Side-chain swaps in a nanobody against archaeal elongation factor 1-beta

The starting design is a nanobody (VHH) that lays its three CDR loops across the strands, loops and one helical edge of elongation factor 1-beta, an archaeal translation factor. Every structure and outcome here is computed by a model, not measured in an assay.

Target sequence: MGKVAVSFKVMPSDETKDLVAIEKGLKEDLSKNYTLGKSSIEELAFGIKVLKLIVIMGDEGGLVDSVEQRIRSFQDVGEVEVEEVSLIS

Starting nanobody: QVQLVESGGGLVQAGGSLRLSCAASGSISRIFMMGWYRQAPGKERELVAAIFGRSIIRYADSVKGRFTISRDNAKNTVYLQMNSLKPEDTAVYYCNFEARGGGSEDLRLHDYWGKGTPVTVSS

Computed backbone of the complex, before any changes:
């Protein structure tokens, strides 16, 4: 079974939400079923910040979308997107 | 393929108003950012206004209070209402979407750019 490292780019639901708290909650939740890679909070523009989070998963079809939907449903998450998908053997 | 088409530019007197529109044609989904950039002759392109995610809006200081960005998600369209225009606002205005394309196999975010719509504000 092959593995992929998927980079997710996560925005809060609005500017009052704390990305540090979102990061902590996502890592606690996702680590139950997935190996997590690097995470970081980075600036985009005009003081807007984004959370970048790497999740390692199997390369089965639909799994990336399933994880994305789980992140999107998380408290205070407004938008999530896949930035990169890298095969790892 | 996704194409962005701007409209609404033109020549206007200082103090006047214009409304720019930018519509995406083709398959587009999961829009992360919709925004407007501008580039005046001899200057670097600058971000004017953007909507990030669902509701986070930012403006360049030079346009805050005069310009309003909005969107129509049903039409994949972003608007820029430009009021109290000044000669300094003269530029080519470019629309930019950061979004997932409609193809089911490509999960990645892409940058899409329009070709630009010129705006000239006469004194």
């Amino acid at each position: 079974m092959g593995k992929v490292a998927v980079s997710f780019k996560v925005m809060p639901s609005d500017e009052t939400k704390d990305l540090v708290a979102i990061e902590k909650g996502l890592k606690e939740d996702l680590s139950k079923n997935y190996t997590l890679g690097k995470s970081s909070i980075e600036e985009l523009a005009f003081g807007i910040k984004v959370l970048k989070l790497i999740v390692i998963m199997g390369d089965e079809g639909g799994l990336v979308d399933s994880v994305e939907q789980r992140i999107r449903s998380f408290q205070d998450v407004g938008e999530v997107e896949v930035e990169e998908v890298s095969l790892i053997s | 393929q996704v194409q962005l088409v701007e409209s609404g530019g033109g020549l206007v007197q200082a103090g006047g108003s214009l409304r720019l529109s930018c519509a995406a044609s083709g398959s587009i989904s999961r829009i992360f950012m919709m925004g407007w950039y501008r580039q005046a002759p001899g200057k670097e392109r600058e971000l004017v206004a953007a909507i990030f995610g669902r509701s986070i809006i930012r403006y360049a200081d030079s346009v805050k209070g005069r310009f309003t960005i909005s969107r129509d998600n049903a039409k994949n369209t972003v608007y820029l209402q430009m009021n109290s225009l000044k000669p300094e606002d003269t530029a080519v205005y470019y629309c930019n979407f950061e979004a997932r394309g409609g193809g089911s196999e490509d999960l990645r975010l892409h940058d899409y750019w329009g070709k630009g719509t010129p705006v000239t504000v006469s004194s």

Residues are numbered sequentially along each chain, not by an antibody scheme. In CDR1, the binder's F32 lies across the target's K9, M11, E79 and E81, while R30 forms a salt bridge with E68, close to the like-charged R72. In CDR2, F52 rests on the target's hydrophobic M11, L44 and I48, I56 meets D14 and I48, and R58 pairs with E15. The target's F46 touches both R58 and the framework residue L47. CDR3 adds salt bridges from E98 to the target's K9 and from R100 to D65 and E68, while L107 leans on V64 and V82, and L109 makes a backbone hydrogen bond with V82.

Each candidate is built on the best design so far, called the reference, and compared with it. Swaps always name binder residues.

1. The swaps F32Y in CDR1 and S55N in CDR2 together make the nanobody less likely to bind, by the model. In the reference, F32 covers the target's K9, M11, E79 and E81, and S55 hydrogen-bonds to the backbone of S13. The candidate cannot be placed reliably, so its new contacts are unknown. Tyrosine's hydroxyl or the larger asparagine may fit poorly, but the two effects cannot be separated. The starting design remains the reference.

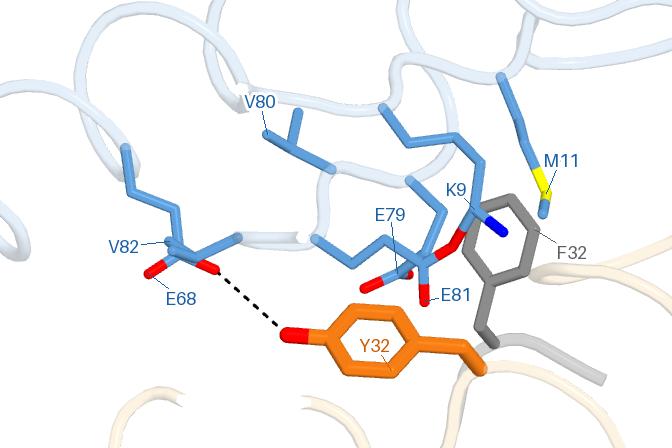
F32Y near the target's K9, M11, E79 and E81, with the old side chain in gray, the new one in orange and target residues in blue. Here and below, any dashes link polar atoms that lie close in one sampled model; a bond that most other predictions lack is treated as absent in the text.

2. With R54M in CDR2, the modelled chance of binding is about the same. R54 only grazes the target's S13, and methionine only grazes E79. Elsewhere, the binder's A60 reaches the target's F46, and S55 loses its hydrogen bond to S13. A side chain so lightly engaged probably has little to lose along with its charge. The swap is not kept.

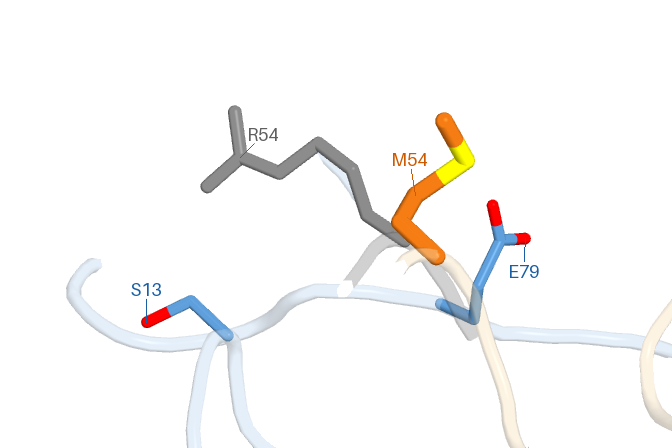
R54M, shown with the target's S13 and E79.

3. I56L, also in CDR2, leaves the nanobody about as likely to bind, by the model. Leucine sits against the target's D14 and I48 just as isoleucine does, although the neighbouring S55 loses its hydrogen bond to S13. The two side chains share size and hydrophobicity, and this spot seems indifferent to where they branch. The reference keeps I56.

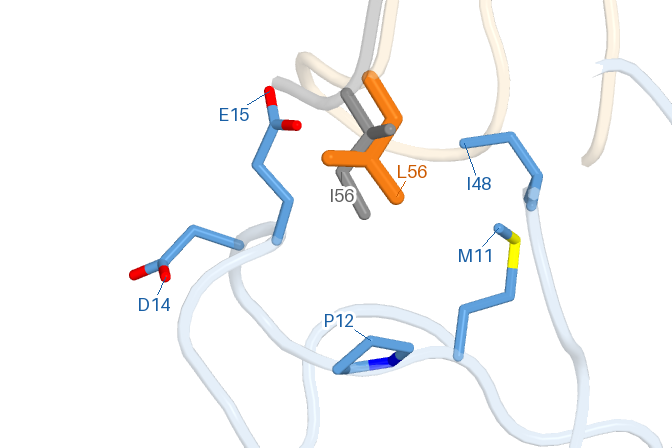
I56L among the target's M11, D14, E15 and I48.

4. L109S in CDR3 gives a candidate that the model finds far more likely to bind. Leucine lies against the target's acidic E81 while its backbone bonds with V82. Serine keeps both interactions and adds a hydrogen bond to E81, plausibly giving the carboxylate a polar partner in place of a greasy neighbour. Other binder residues gain contact too: R30 with E68, F52 with F46, and I56 with M11. This candidate becomes the reference.

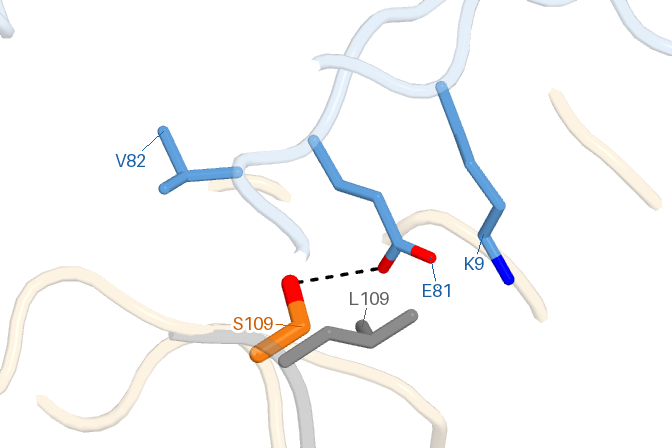
L109S beside the target's K9, E81 and V82.

5. After E98W in CDR3, binding is predicted to be about as likely as before. E98 forms a salt bridge with the target's K9 but also sits near the like-charged E81. Tryptophan gives up that bridge and hydrogen-bonds to E81 instead. The binder's R100 gains a salt bridge with E68, while R108 loses one with E84, F32 leaves K9, and R30 lies less closely against E68. Gains and losses appear to cancel, and E98 stays.

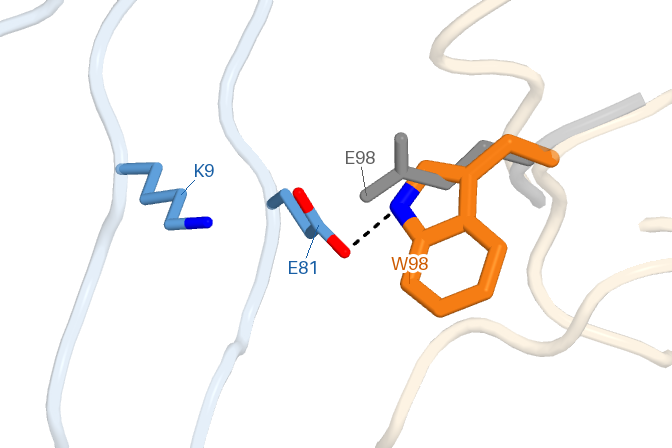
E98W with the target's K9 and E81.

6. The CDR2 pair S55E and R58K makes binding more likely, by the model. Lysine keeps the salt bridge with the target's E15 and the contact with F46 and I48, but lacks arginine's hydrogen bond to the F46 backbone. Glutamate drops serine's bond to S13 and brings a negative charge near D14. Those changes do not explain the gain, though new contacts from the binder's F32 to V50 and from A60 to F46 may reflect a snugger fit. Neither swap can be credited alone, and both enter the reference.

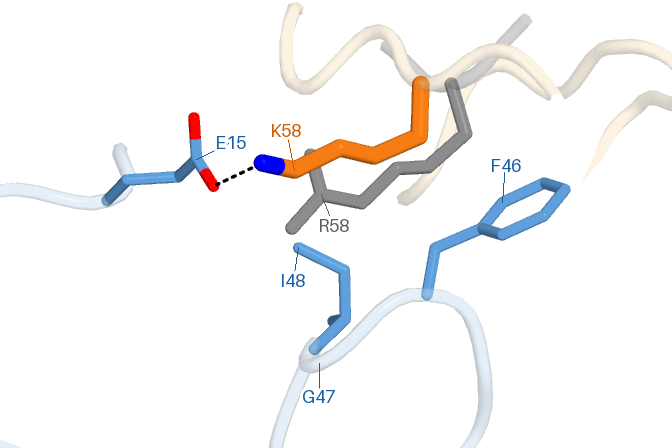
R58K alongside the target's E15, F46 and I48.

7. R30I in CDR1 is less likely to bind, by the model. Arginine stretches along the target's helical E68 and R72 and forms a salt bridge with E68. Isoleucine touches R72 and E79 but offers these charged residues no polar partner. The binder's R100 picks up a bridge to E68, apparently without making up the loss. The reference keeps R30.

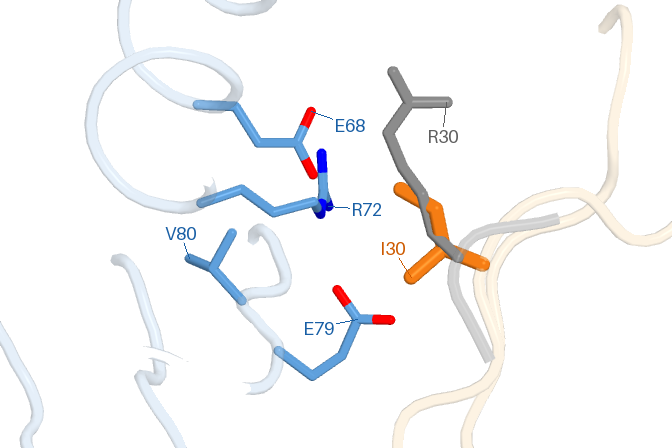
R30I near the target's E68, R72 and E79.

8. Combining R30D with R108M in CDR3 lowers the modelled likelihood of binding. Aspartate forms a salt bridge with the target's R72, but sits close to the like-charged E68 and E79. Methionine lies against the target's E83 and E84 as arginine does, without the positive charge. Both swaps make the binder more negative against an acidic surface, which may explain the decline, though their shares are unknown. Neither is kept.

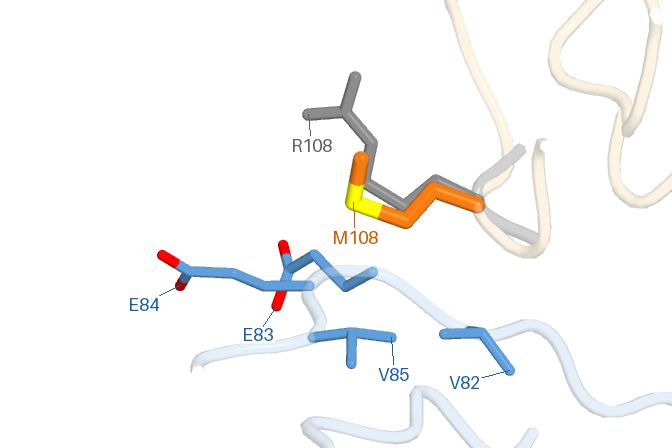
R108M next to the target's V82, E83, E84 and V85.

9. For R30Q together with F52L in CDR2, the model sees no real change in the likelihood of binding. Glutamine trades the salt bridge with the target's E68 for a hydrogen bond to R72. Leucine still reaches M11, L44 and I48, although the binder's I56 slips away from M11 and E15. A fairly long polar residue at 30 and a hydrophobic one at 52 seem tolerated, unless one swap is masking the other. The reference is unchanged.

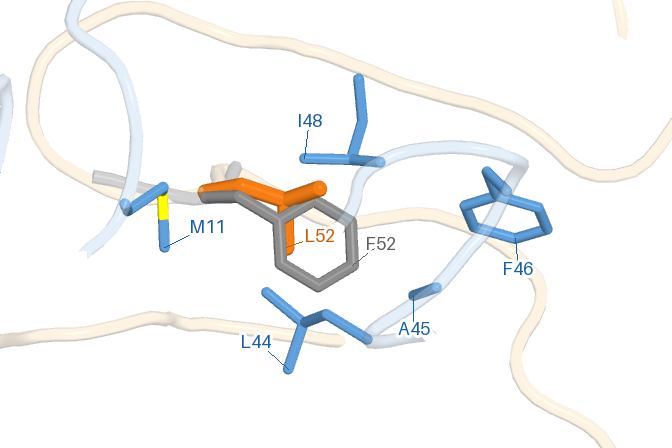
F52L with the target's M11, L44, F46 and I48.

10. R100N and S109R, both in CDR3, leave the nanobody far less likely to bind, by the model. Asparagine replaces the salt bridge to the target's D65 with a hydrogen bond to the V82 backbone. Arginine at 109 still touches E81, but loses serine's hydrogen bonds to E81 and V82 and approaches the like-charged K9. The binder's R30 takes up D65, while F32 leaves V80, A60 leaves F46, and R108 leaves E84. Either swap could be unsettling the loop, and both are discarded.

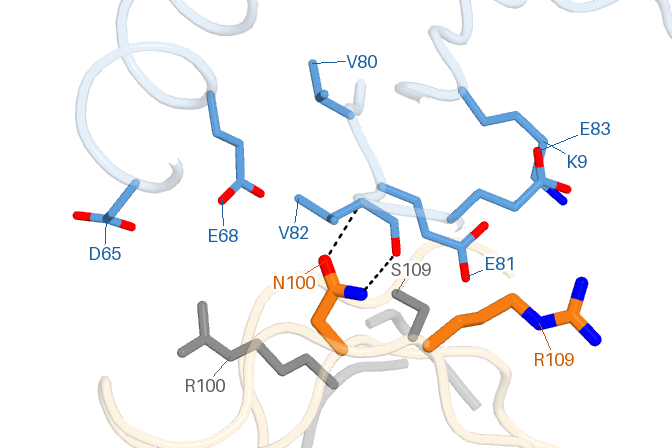
S109R and R100N among the target's K9, D65, E81 and V82.

11. When R30S is paired with S109Y, the predicted chance of binding falls sharply. Serine at 30 hydrogen-bonds to the target's E79 and no longer reaches E68 or R72. Tyrosine keeps the backbone bond with V82 and adds hydrogen bonds to R72 and the V80 backbone, but loses the one to E81. Elsewhere, the binder's R100 bridges to E68 and F32 leaves V50. New hydrogen bonds evidently do not guarantee a gain, though the blame cannot be assigned to one swap. The reference stands.

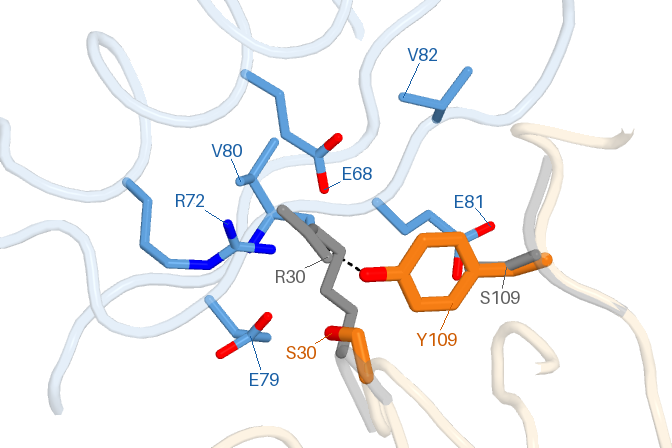
S109Y and R30S with the target's E68, R72, E79, E81 and V82.

12. Y59W in CDR2 is far less likely to bind, by the model. Tyrosine and tryptophan each only brush the target's F46, and the visible difference is that the binder's F52 loses touch with L44. The contacts do not explain so large a drop; the bigger ring might disturb how CDR2 is held. Y59 stays.

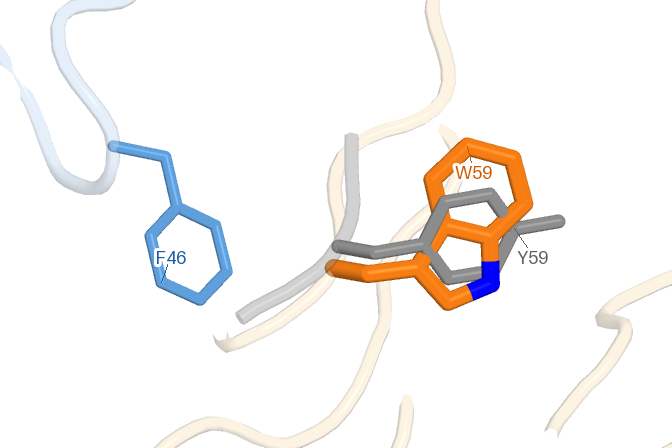
Y59W and the target's F46.

13. With R30W alone, the model rates binding as much less likely. Like isoleucine, tryptophan lies against the target's R72 and E79 and gives up the salt bridge with E68. The binder's F32 also loses V50, and A60 loses F46. The steeper fall suggests that a bulky ring at this charged edge shifts the wider interface. The swap is dropped.

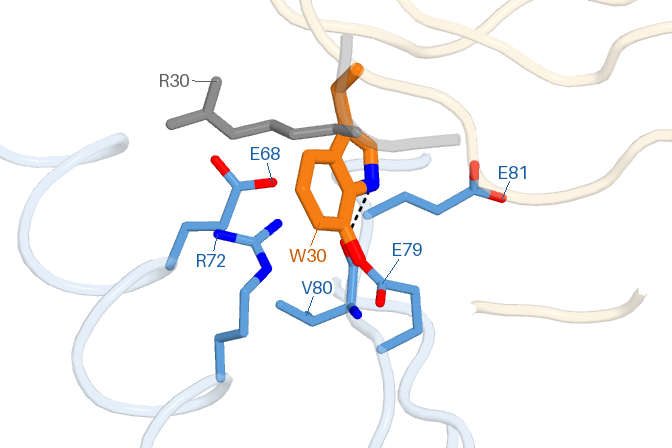
R30W beside the target's E68, R72 and E79.

14. R30W combined with I56R is far less likely to bind, by the model. In the reference, R30 pairs with the target's E68, and I56 nestles among M11, D14, E15 and I48. The candidate's position on the target is too uncertain to describe new contacts. Since R30W alone already causes a large drop, this says little about arginine at 56, beyond its failure to rescue the design. Neither swap is kept.

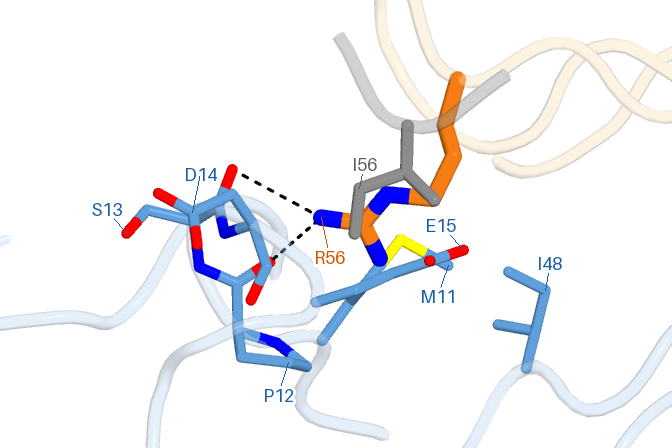
I56R, shown with the target's M11, D14, E15 and I48.

15. M33F in CDR1 and F52W in CDR2 yield a nanobody that is more likely to bind, by the model. Neither methionine nor phenylalanine at 33 holds a steady contact with the target. Tryptophan at 52 keeps M11, L44 and I48 and extends to A45 and F46, while the binder's F32 loses V50. Fuller coverage of the hydrophobic patch is a plausible reason for the gain, but F33 may contribute indirectly, and no candidate separates them. Both swaps join the reference.

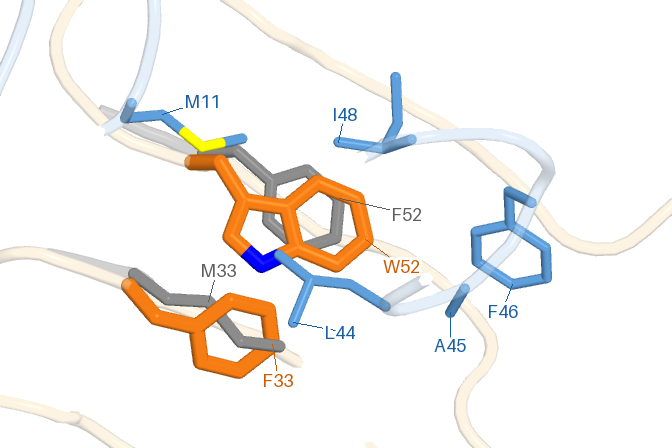
F52W and M33F with the target's M11, L44, A45, F46 and I48.

16. The pairing of I56V and S109Y makes binding far less likely, by the model. The shorter valine touches the target's S13 and D14 but lets go of M11, E15 and I48. Tyrosine lies against E81 and V82 without serine's hydrogen bond to either. The pose shifts as well: the binder's F33 meets M11 and L44, W52 leaves L44 and A45 and bonds to the P12 backbone, and R30 loses its bridge to E68. S109Y has now featured in two large drops, though never alone. The reference is retained.

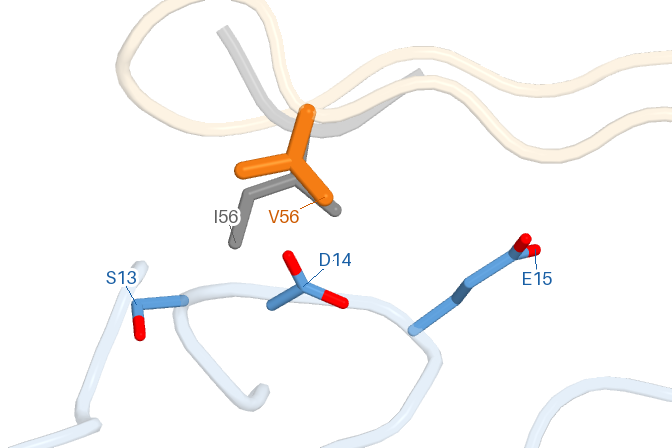
I56V with the target's S13, D14 and E15, the old binder laid onto the new pose.

17. S109L, which restores the starting residue, is far less likely to bind, by the model. Leucine keeps the contact with the target's E81 and the backbone bond with V82, but cannot hydrogen-bond to the carboxylate. The binder's R30 now touches E81, while F32 leaves V80, E55 leaves D14, and I56 leaves E15. This mirrors candidate 4 in a different background and supports the inference that a small hydrogen-bonding side chain suits this spot. S109 stays.

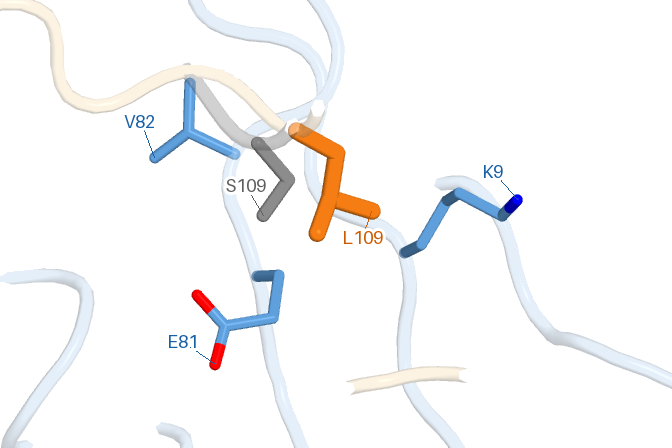
S109L near the target's K9, E81 and V82.

The best design overall is candidate 15, which carries M33F, F52W, S55E, R58K and L109S. Its interface is confidently modelled, and it is predicted to be far more likely to bind than the starting nanobody.

Final nanobody: QVQLVESGGGLVQAGGSLRLSCAASGSISRIFFMGWYRQAPGKERELVAAIWGREIIKYADSVKGRFTISRDNAKNTVYLQMNSLKPEDTAVYYCNFEARGGGSEDLRSHDYWGKGTPVTVSS

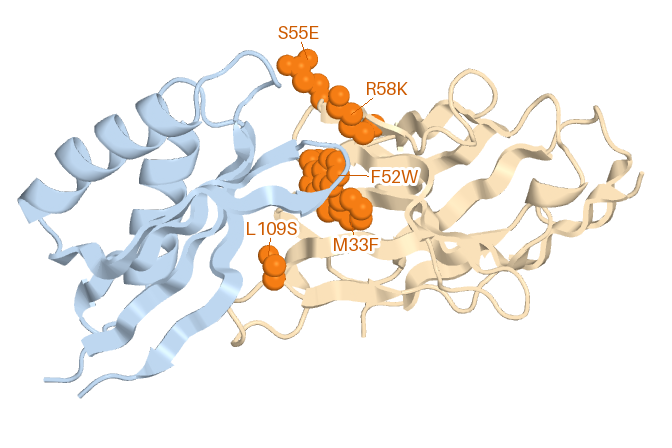
The final complex, with the target in pale blue, the binder in pale orange and the side chains that differ from the start as orange spheres.

Against this target, the predictions most clearly favor serine at binder position 109, where it hydrogen-bonds to the target's E81 while its backbone pairs with V82. At 30 they favor a long polar side chain, with arginine reaching E68 and glutamine tolerated in one pairing. The target's patch of M11, L44, A45, F46 and I48 appears to want hydrophobic cover, supplied by tryptophan at 52, which arrived with F33, and by isoleucine or leucine at 56. The binder's F32 spans the neighbouring strands. Around this core, the favored design answers the target's acids with positive charges: K58 for E15, R100 for D65, and R108 for E84. Positions 54 and 98 each accept a quite different residue with little predicted effect.

The predictions argue against leucine at 109, isoleucine or tryptophan at 30, and tryptophan at 59. Arginine or tyrosine at 109, aspartate or serine at 30, and F32Y with S55N also look unfavorable, although these were tried only in combination.